# Side-chain changes in a nanobody against a DUF2845 protein

## The target and its site

The target was a DUF2845 domain-containing protein from Betaproteobacteria, possibly one domain of a longer chain. The binder was a 124-residue nanobody, numbered here sequentially along its chain.

Target sequence: MLKKYAAAVIMTAICSLSNAQAAPNQAPVKGGLCYGTPQALNCEHLGKVTVKEIYEKGWRVVAYVKEGPNTVTVVIEEQR

Starting nanobody: DVQLVESGGGLVQPGGSLRLSCAYSGSSFRIYFMDWYRQAPGKERELVAGILVAGSGYADSTNYADSVKGRFTISRDSAKNTVYLQMNSLKPEDTAVYYCNAEIYRSGNSYDYWGQGTQVTVSS

A model of the two together, with the target as the first chain:
């Protein structure tokens, strides 16, 4: 009856290697996308923010792509 | 007002290295992007490497064109108002004029500045 929980633990252990219990008490970190200018990004989870405000709110930029003049797509991740 | 001055270009053999510098002046404003572009003869200007400035107290983010990843490194020294492009393992296809670009923000507006370019030639 709890085979799906065991499968989830096994799959997590397979993906993580050596993580026997798949750290079941590990909270997921939120990620998101932002689009706009560095002065006015529309971000998942954060609303309208500057690039600096992403860091001030406890997130970080993990990647970005410049889409055009003064325009960027930013990948953000919550910091624990 | 804002001036960008590139230096460090030249002639180098394949496998060699060069370091380009882009010094900027007049910056009492916010800089958000510092980028290197290049343009080979008969080709469109392309982004080589870029910095997205995070602001005081935080590390900048960088990105690279696929063709230069692992060979080129962009960095910024804010105390010297300079951006660098360290180019290692140079190939003939890296031959181009390299341009420094900065995008600044002042009084609610963004302004785009370019240097005049520096020639990099990779040939035996």
């Amino acid at each position: 009856m709890l085979k799906k929980y065991a499968a989830a633990v096994i799959m997590t252990a397979i993906c993580s290697l050596s993580n026997a219990q798949a750290a079941p008490n590990q909270a997921p970190v939120k990620g998101g996308l932002c689009y706009g200018t560095p002065q006015a990004l529309n971000c998942e989870h954060l609303g309208k923010v500057t690039v600096k405000e992403i860091y001030e709110k406890g997130w970080r930029v993990v990647a970005y792509v410049k889409e055009g003049p003064n325009t960027v797509t930013v990948v953000i991740e919550e910091q624990r | 007002d804002v001036q960008l001055v590139e230096s460090g270009g030249g002639l180098v053999q394949p496998g060699g290295s060069l370091r380009l510098s882009c010094a900027y002046s007049g910056s009492s404003f916010r800089i958000y992007f510092m980028d290197w572009y290049r343009q080979a003869p008969g080709k469109e200007r392309e982004l080589v490497a870029g910095i997205l400035v995070a602001g005081s107290g935080y590390a900048d983010s960088t990105n690279y064109a696929d063709s230069v990843k692992g060979r080129f490194t962009i960095s910024r020294d804010s105390a010297k108002n300079t951006v660098y492009l360290q180019m290692n393992s140079l190939k003939p296809e890296d031959t181009a004029v390299y341009y420094c670009n900065a995008e600044i923000y002042r009084s609610g507006n963004s302004y785009d500045y370019w240097g005049q370019g520096t020639q990099v030639t990779v040939s035996s």

The site combined target strand residues (T37, V61, Y64, V65, K66, V72, V74), helical residues (V51, K52, Y55, E56) and loop residues (P38, Q39, P69, N70). All structures were computed, and every change in binding reflects how a structure prediction rated the interface, with nothing measured.

Each trial mutated the running best, initially the starting nanobody, and was compared with it.

## Trial 1: Y58L and Y105H

Binder Y58, in CDR2, lay against target K52, Y55 and E56, while Y105, in CDR3, rested on target Q39. Changing them to leucine and histidine ranked far worse, and the pair was dropped. No reliable binding pose emerged. Both replacements were smaller, so lost surface coverage was one possible cause.

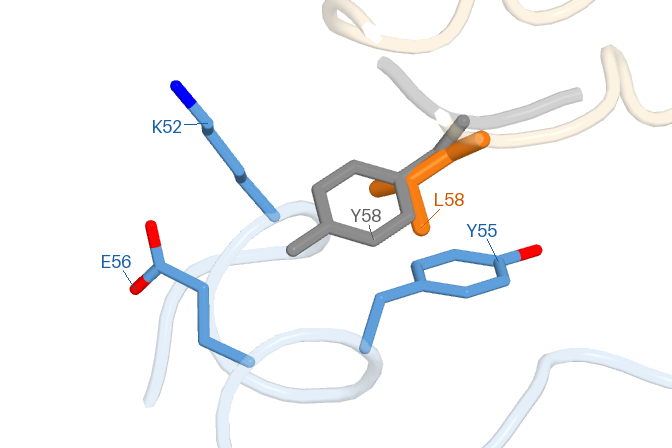
Y58L is overlaid on the earlier pose beside target K52, Y55 and E56, with the old side chain gray, the new one orange and target residues blue. Only one of the repeated predictions is pictured each time, with dashes for its possible hydrogen bonds; the discussion ignores those that don't recur across predictions.

## Trial 2: F33L and E103Y

In CDR1, F33 contacted target P38, K66 and V72. In CDR3, E103 lay against target N70 and hydrogen-bonded to its backbone. The two mutations were expected to reduce affinity greatly and were discarded. The complex was too uncertain to show which was responsible.

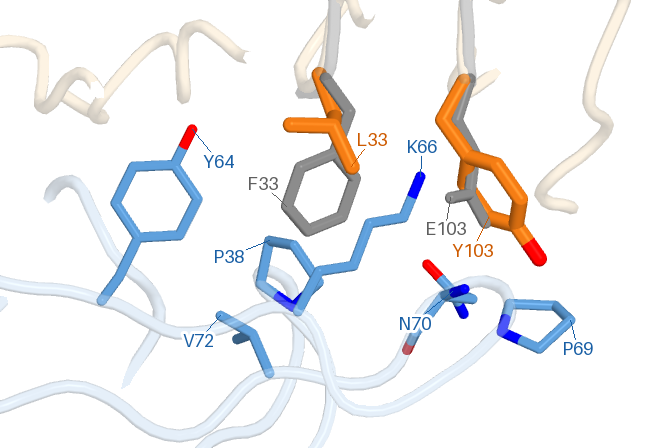
E103Y and F33L are overlaid on the earlier pose near target P38, K66, N70 and V72.

## Trial 3: F33Y and S56R

F33Y added a hydroxyl to the ring beside target P38, K66 and V72, and S56R enlarged a CDR2 serine that grazed target K52. This variant ranked far worse and was set aside. Its placement was uncertain, although a crowded hydroxyl or repulsion between arginine and K52 could have contributed.

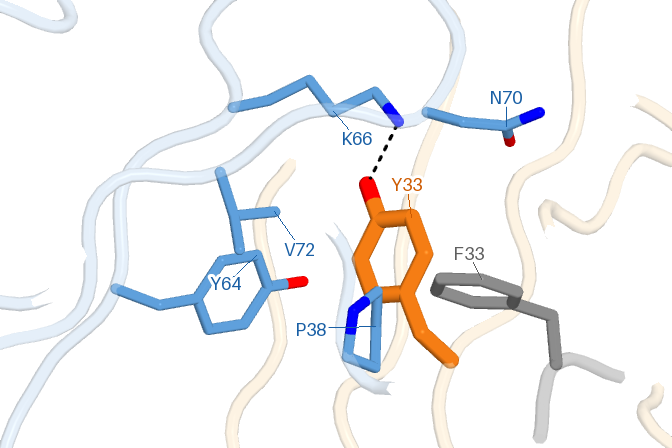
F33Y is shown with target P38, Y64, K66, N70 and V72.

## Trial 4: Y32L and E103Y

Binder Y32, in CDR1, covered target P38 and Q39, and E103 held the backbone of target N70. With leucine and tyrosine in their places, predicted affinity fell sharply, so the start was retained. There was no dependable pose from which to read a cause.

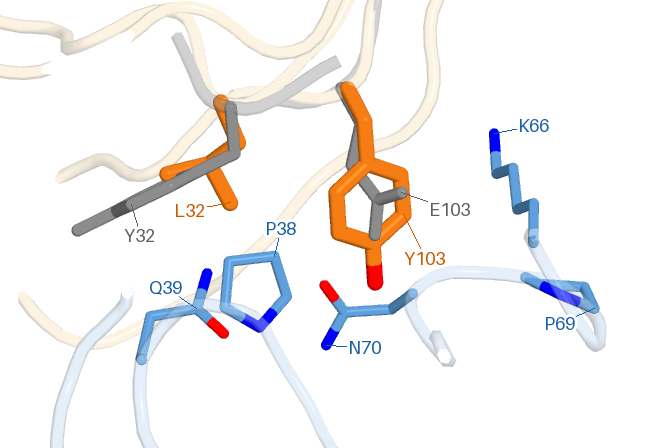
E103Y and Y32L are overlaid on the earlier pose near target P38, Q39, P69 and N70.

## Trial 5: F33G and A59H

F33G removed the side chain facing target P38, K66 and V72, while A59H enlarged a CDR2 residue that brushed target Y55. The result ranked far worse and was rejected. No convincing complex formed. Glycine may have left a hydrophobic patch uncovered, though the histidine could also have mattered.

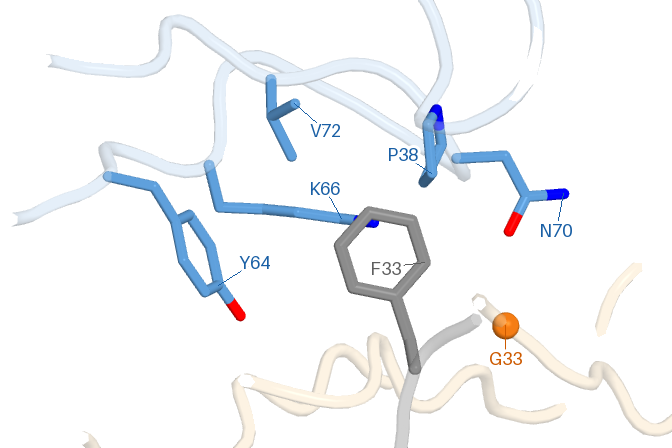
F33G is shown with target P38, Y64, K66, N70 and V72.

## Trial 6: F33L and S110D

Leucine again replaced the ring against target P38, K66 and V72, now alongside a mutation of CDR3 S110, which hydrogen-bonded to target N70. The pair was expected to enhance affinity and became the running best.

L33 contacted target P38, Y64, N70 and V72, while D110 only skimmed T37, Q39 and N70. Binder Y37, in the framework, and N101, in CDR3, gained hydrogen bonds to target K66, which already formed a salt bridge with binder D35. Removing the ring may have let these polar groups reach the lysine. Still, F33L had fared badly with E103Y, so its effect could not be separated from its partner's.

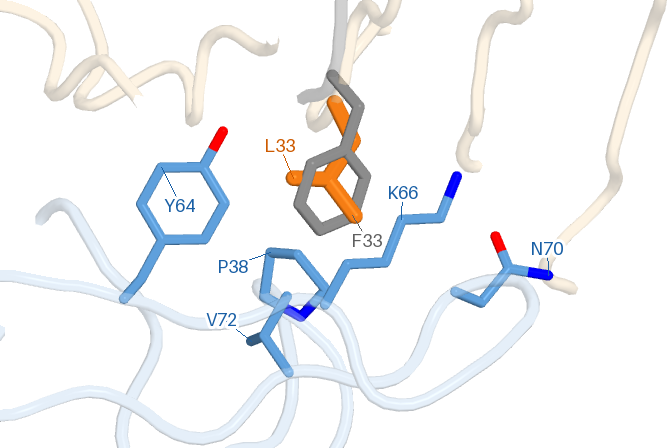
F33L is shown with target P38, Y64, K66, N70 and V72.

## Trial 7: Y32K and L33F

Y32K put a charge where tyrosine covered target P38 and Q39. L33F restored the ring where leucine met target P38, Y64, N70 and V72. Together they ranked far worse and were abandoned. The pose was unreliable, but lysine plausibly made a poor cover for the nonpolar proline.

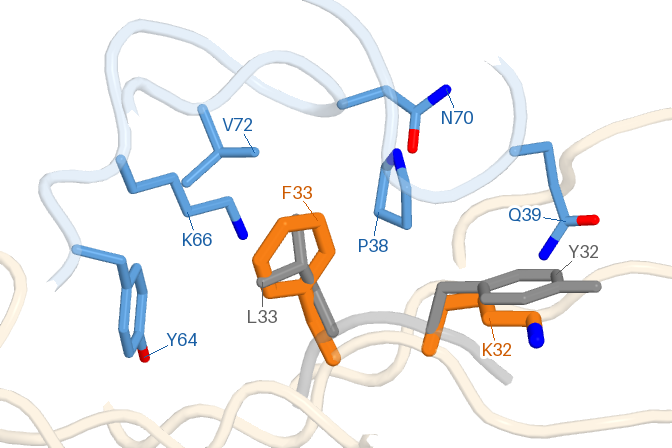
L33F and Y32K are shown near target P38, Q39, Y64, K66 and V72.

## Trial 8: N101T and Y105W

Binder N101 hydrogen-bonded to target K66, and Y105 rested on target Q39. Threonine and tryptophan at these positions were expected to reduce affinity substantially, and neither was kept.

W105 still met Q39, but T101 made no consistent target contact. Binder L33 also lost target N70, and E103 lost its contact with target P69. Threonine may have been too short to reach the lysine, or the bulky tryptophan may have shifted CDR3.

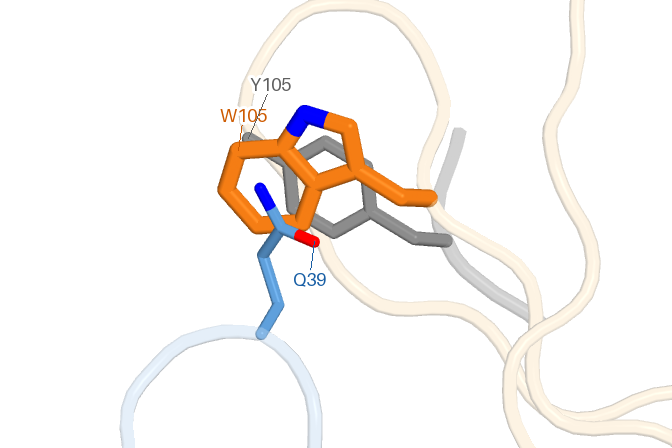
Y105W is shown with target Q39.

## Trial 9: L33F and Y105S

L33, against target P38, Y64, N70 and V72, reverted to phenylalanine, while serine replaced the tyrosine on target Q39. The variant ranked worse, leaving the running best unchanged.

S105 hydrogen-bonded to Q39, and F33 contacted target P38, Y64, K66 and V72. Binder Y37 and N101 lost their hydrogen bonds to K66, and E103 left target P69. This supported the inference that a ring at 33 obstructed access to the lysine.

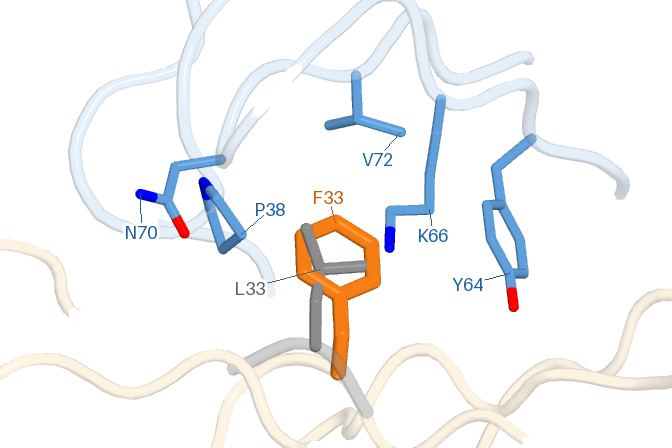
L33F is shown with target P38, Y64, K66, N70 and V72.

## Trial 10: Y32H and L33V

Both CDR1 residues shrank: Y32, which covered target P38 and Q39, and L33, which reached target P38, Y64, N70 and V72. Predicted affinity declined, and the mutations were dropped.

H32 kept the tyrosine's contacts and added a hydrogen bond to Q39, but V33 merely brushed P38. Valine was probably too short to fill the space, a loss the new bond apparently did not offset.

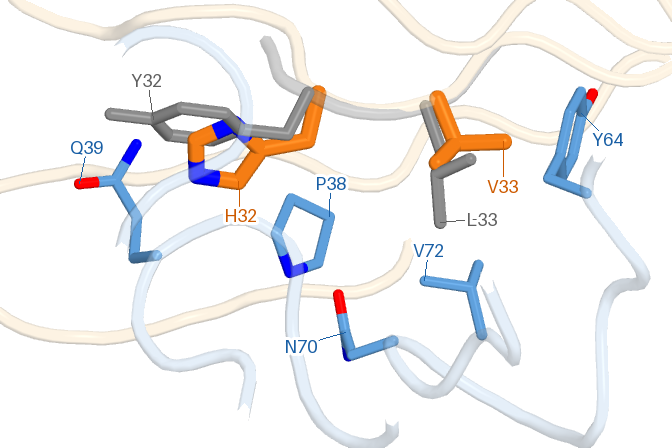
Y32H and L33V are shown near target P38, Q39, Y64, N70 and V72.

## Trial 11: N101R and D110N

N101R placed arginine at a hydrogen-bond partner of target K66. D110N neutralized a residue lying loosely near target T37, Q39 and N70. This combination ranked worse and was not adopted.

R101 hydrogen-bonded to target N70 and the P69 backbone, N110 bonded to Q39, and binder E103 lost P69. The arginine also brought positive charge close to K66, and that repulsion may have outweighed the new bonds.

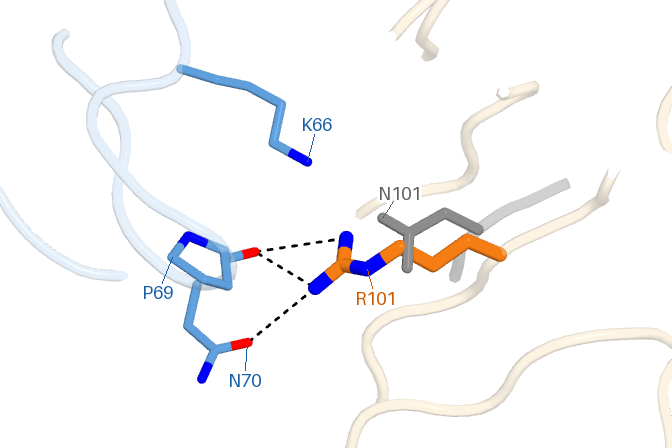
N101R is shown with target K66, P69 and N70.

## Trial 12: Y32L and E103Y

The mutations of trial 4 returned, now in a binder carrying L33 and D110. Here Y32 covered target P38 and Q39, and E103 lay against target P69 and N70. The pair was expected to enhance affinity and was carried forward.

L32 preserved the tyrosine's contacts. Y103 lay against N70 and hydrogen-bonded to it, although binder N101 lost its bond to target K66. These contacts did not readily explain the gain, but the contrast with trial 4 showed that the same mutations could depend strongly on their background.

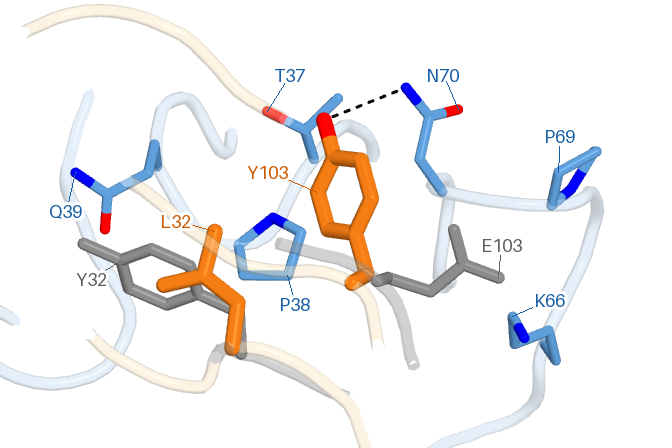
E103Y and Y32L are shown near target P38, Q39, K66, P69 and N70.

## Trial 13: Y58F and Y103L

Y58F removed the hydroxyl from the ring against target K52, Y55 and E56. Y103L replaced the tyrosine bonded to target N70. The variant ranked better and took over as the running best.

F58 kept the helix contacts, suggesting that the hydroxyl was dispensable. L103 contacted target P38 as well as N70, and binder N101 regained its bond to target K66. Leucine may have fitted this space more snugly, though neither mutation was tested alone.

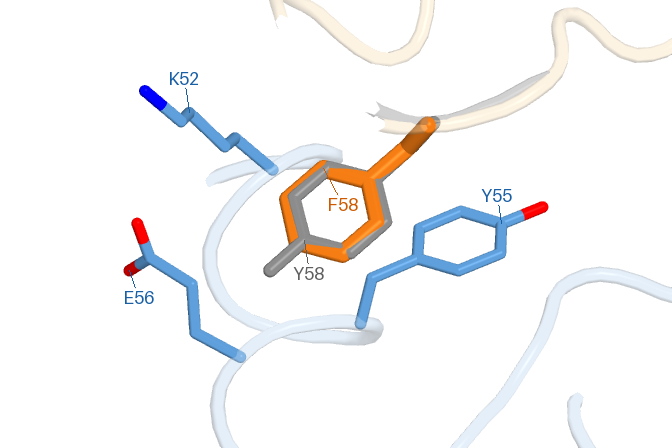
Y58F is shown with target K52, Y55 and E56.

## Trial 14: F58H and L103V

F58 spanned target K52, Y55 and E56, and L103 bridged target P38 and N70. Histidine and valine were expected to reduce affinity, so both were discarded.

H58 retained only Y55, and V103 only N70. The smaller side chains probably covered too little of each surface.

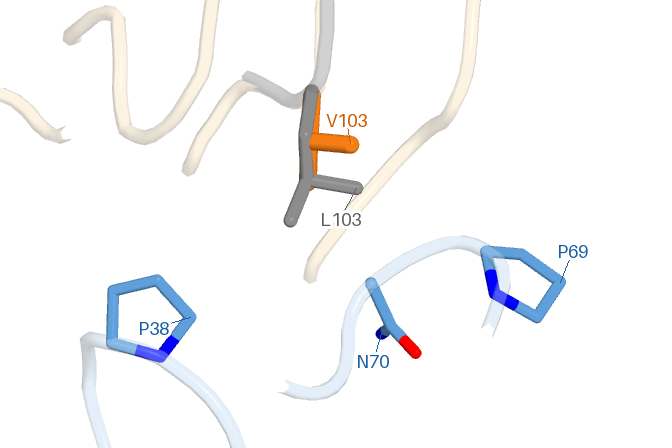
L103V is shown with target P38, P69 and N70.

## Trial 15: L32Y and L103I

L32, on target P38 and Q39, reverted to tyrosine, while L103, on target P38 and N70, became its isomer isoleucine. The design ranked worse and was passed over.

Y32 kept the leucine's contacts, but I103 met target P69 and N70, leaving P38. Binder L33 gained contact with N70, and D110 hydrogen-bonded to it. Like valine, isoleucine branches near the backbone, a shape that may have kept it from reaching P38.

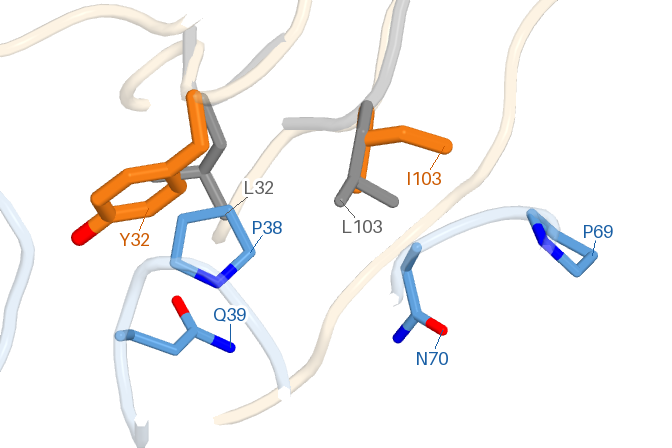
L103I and L32Y are shown near target P38, Q39, P69 and N70.

## Trial 16: L52I and V53D

In CDR2, L52 contacted target P38, V51 and Y64 and made a backbone hydrogen bond to Y64. Its neighbor V53 grazed V51. Isoleucine and aspartate here brought a steep fall in predicted affinity and were rejected.

No trustworthy pose remained. Altered branching might have disturbed the backbone pairing, or a charge beside the nonpolar V51 might have been unfavorable.

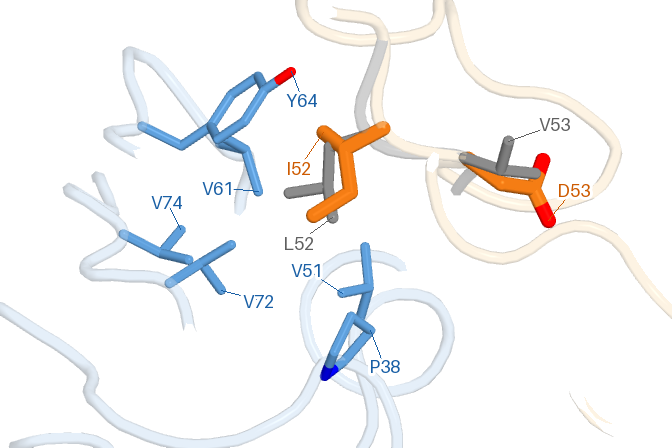
L52I and V53D are overlaid on the earlier pose near target P38, V51, V61, Y64, V72 and V74.

## Trial 17: L32G and L33V

Binder L32 covered target P38 and Q39, and L33 now lay against target P38 and V72. Trimming them to glycine and valine ranked far worse, and the running best stood.

G32 only skimmed P38, and V33 made faint contact with target P38, Y64 and V72. Binder L52 traded P38 for target V61 and V74 and lost its backbone bond to Y64. Binder D35 gained a hydrogen bond to Y64, while Y37 lost its bond to target K66. Removing CDR1 bulk probably let the whole interface slip.

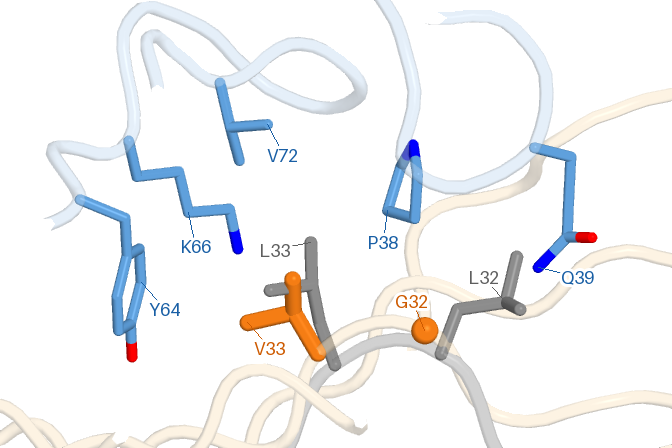
L33V and L32G are shown near target P38, Q39, Y64, K66 and V72.

## The resulting design

The overall best came from trial 13 and carried Y32L, F33L, Y58F, E103L and S110D. It ranked far better than the start, with a confidently predicted interface.

Final nanobody: DVQLVESGGGLVQPGGSLRLSCAYSGSSFRILLMDWYRQAPGKERELVAGILVAGSGFADSTNYADSVKGRFTISRDSAKNTVYLQMNSLKPEDTAVYYCNALIYRSGNDYDYWGQGTQVTVSS

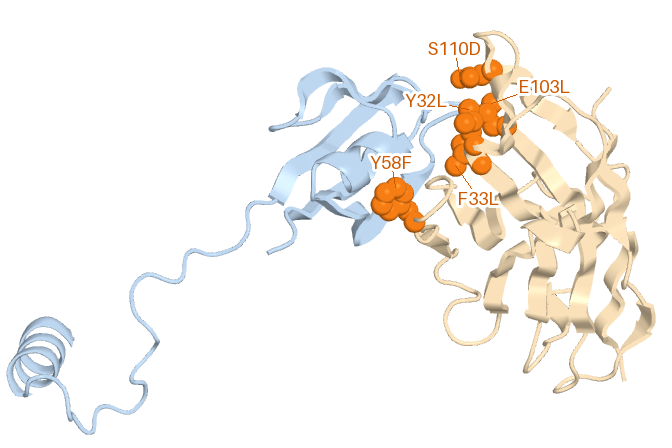
The final complex shows the target in pale blue, the binder in pale orange and the side chains that differ from the start as orange spheres.

## What this target wants from a binder

The predictions favored nonpolar cover around target P38, supplied by leucines at binder positions 32, 33, 52 and 103. They also favored acidic or neutral polar partners for target K66, namely binder D35, Y37 and N101.

Target Y64 anchored the backbone of binder G50, I51 and L52, with support from framework S61 and N63. Binder F58 and A54 covered the target helix around Y55, and Y105 rested on target Q39. D110 was retained but made no firm final contact, so its role stayed uncertain.

The predictions disfavored variants with glycine or valine in the CDR1 pair, a restored ring at 33, valine or isoleucine at 103, smaller side chains at 58, or positive charge near target K66. Added hydrogen bonds did not by themselves secure a better ranking. Because mutations came in pairs and depended on their background, these preferences apply best to the combination as a whole.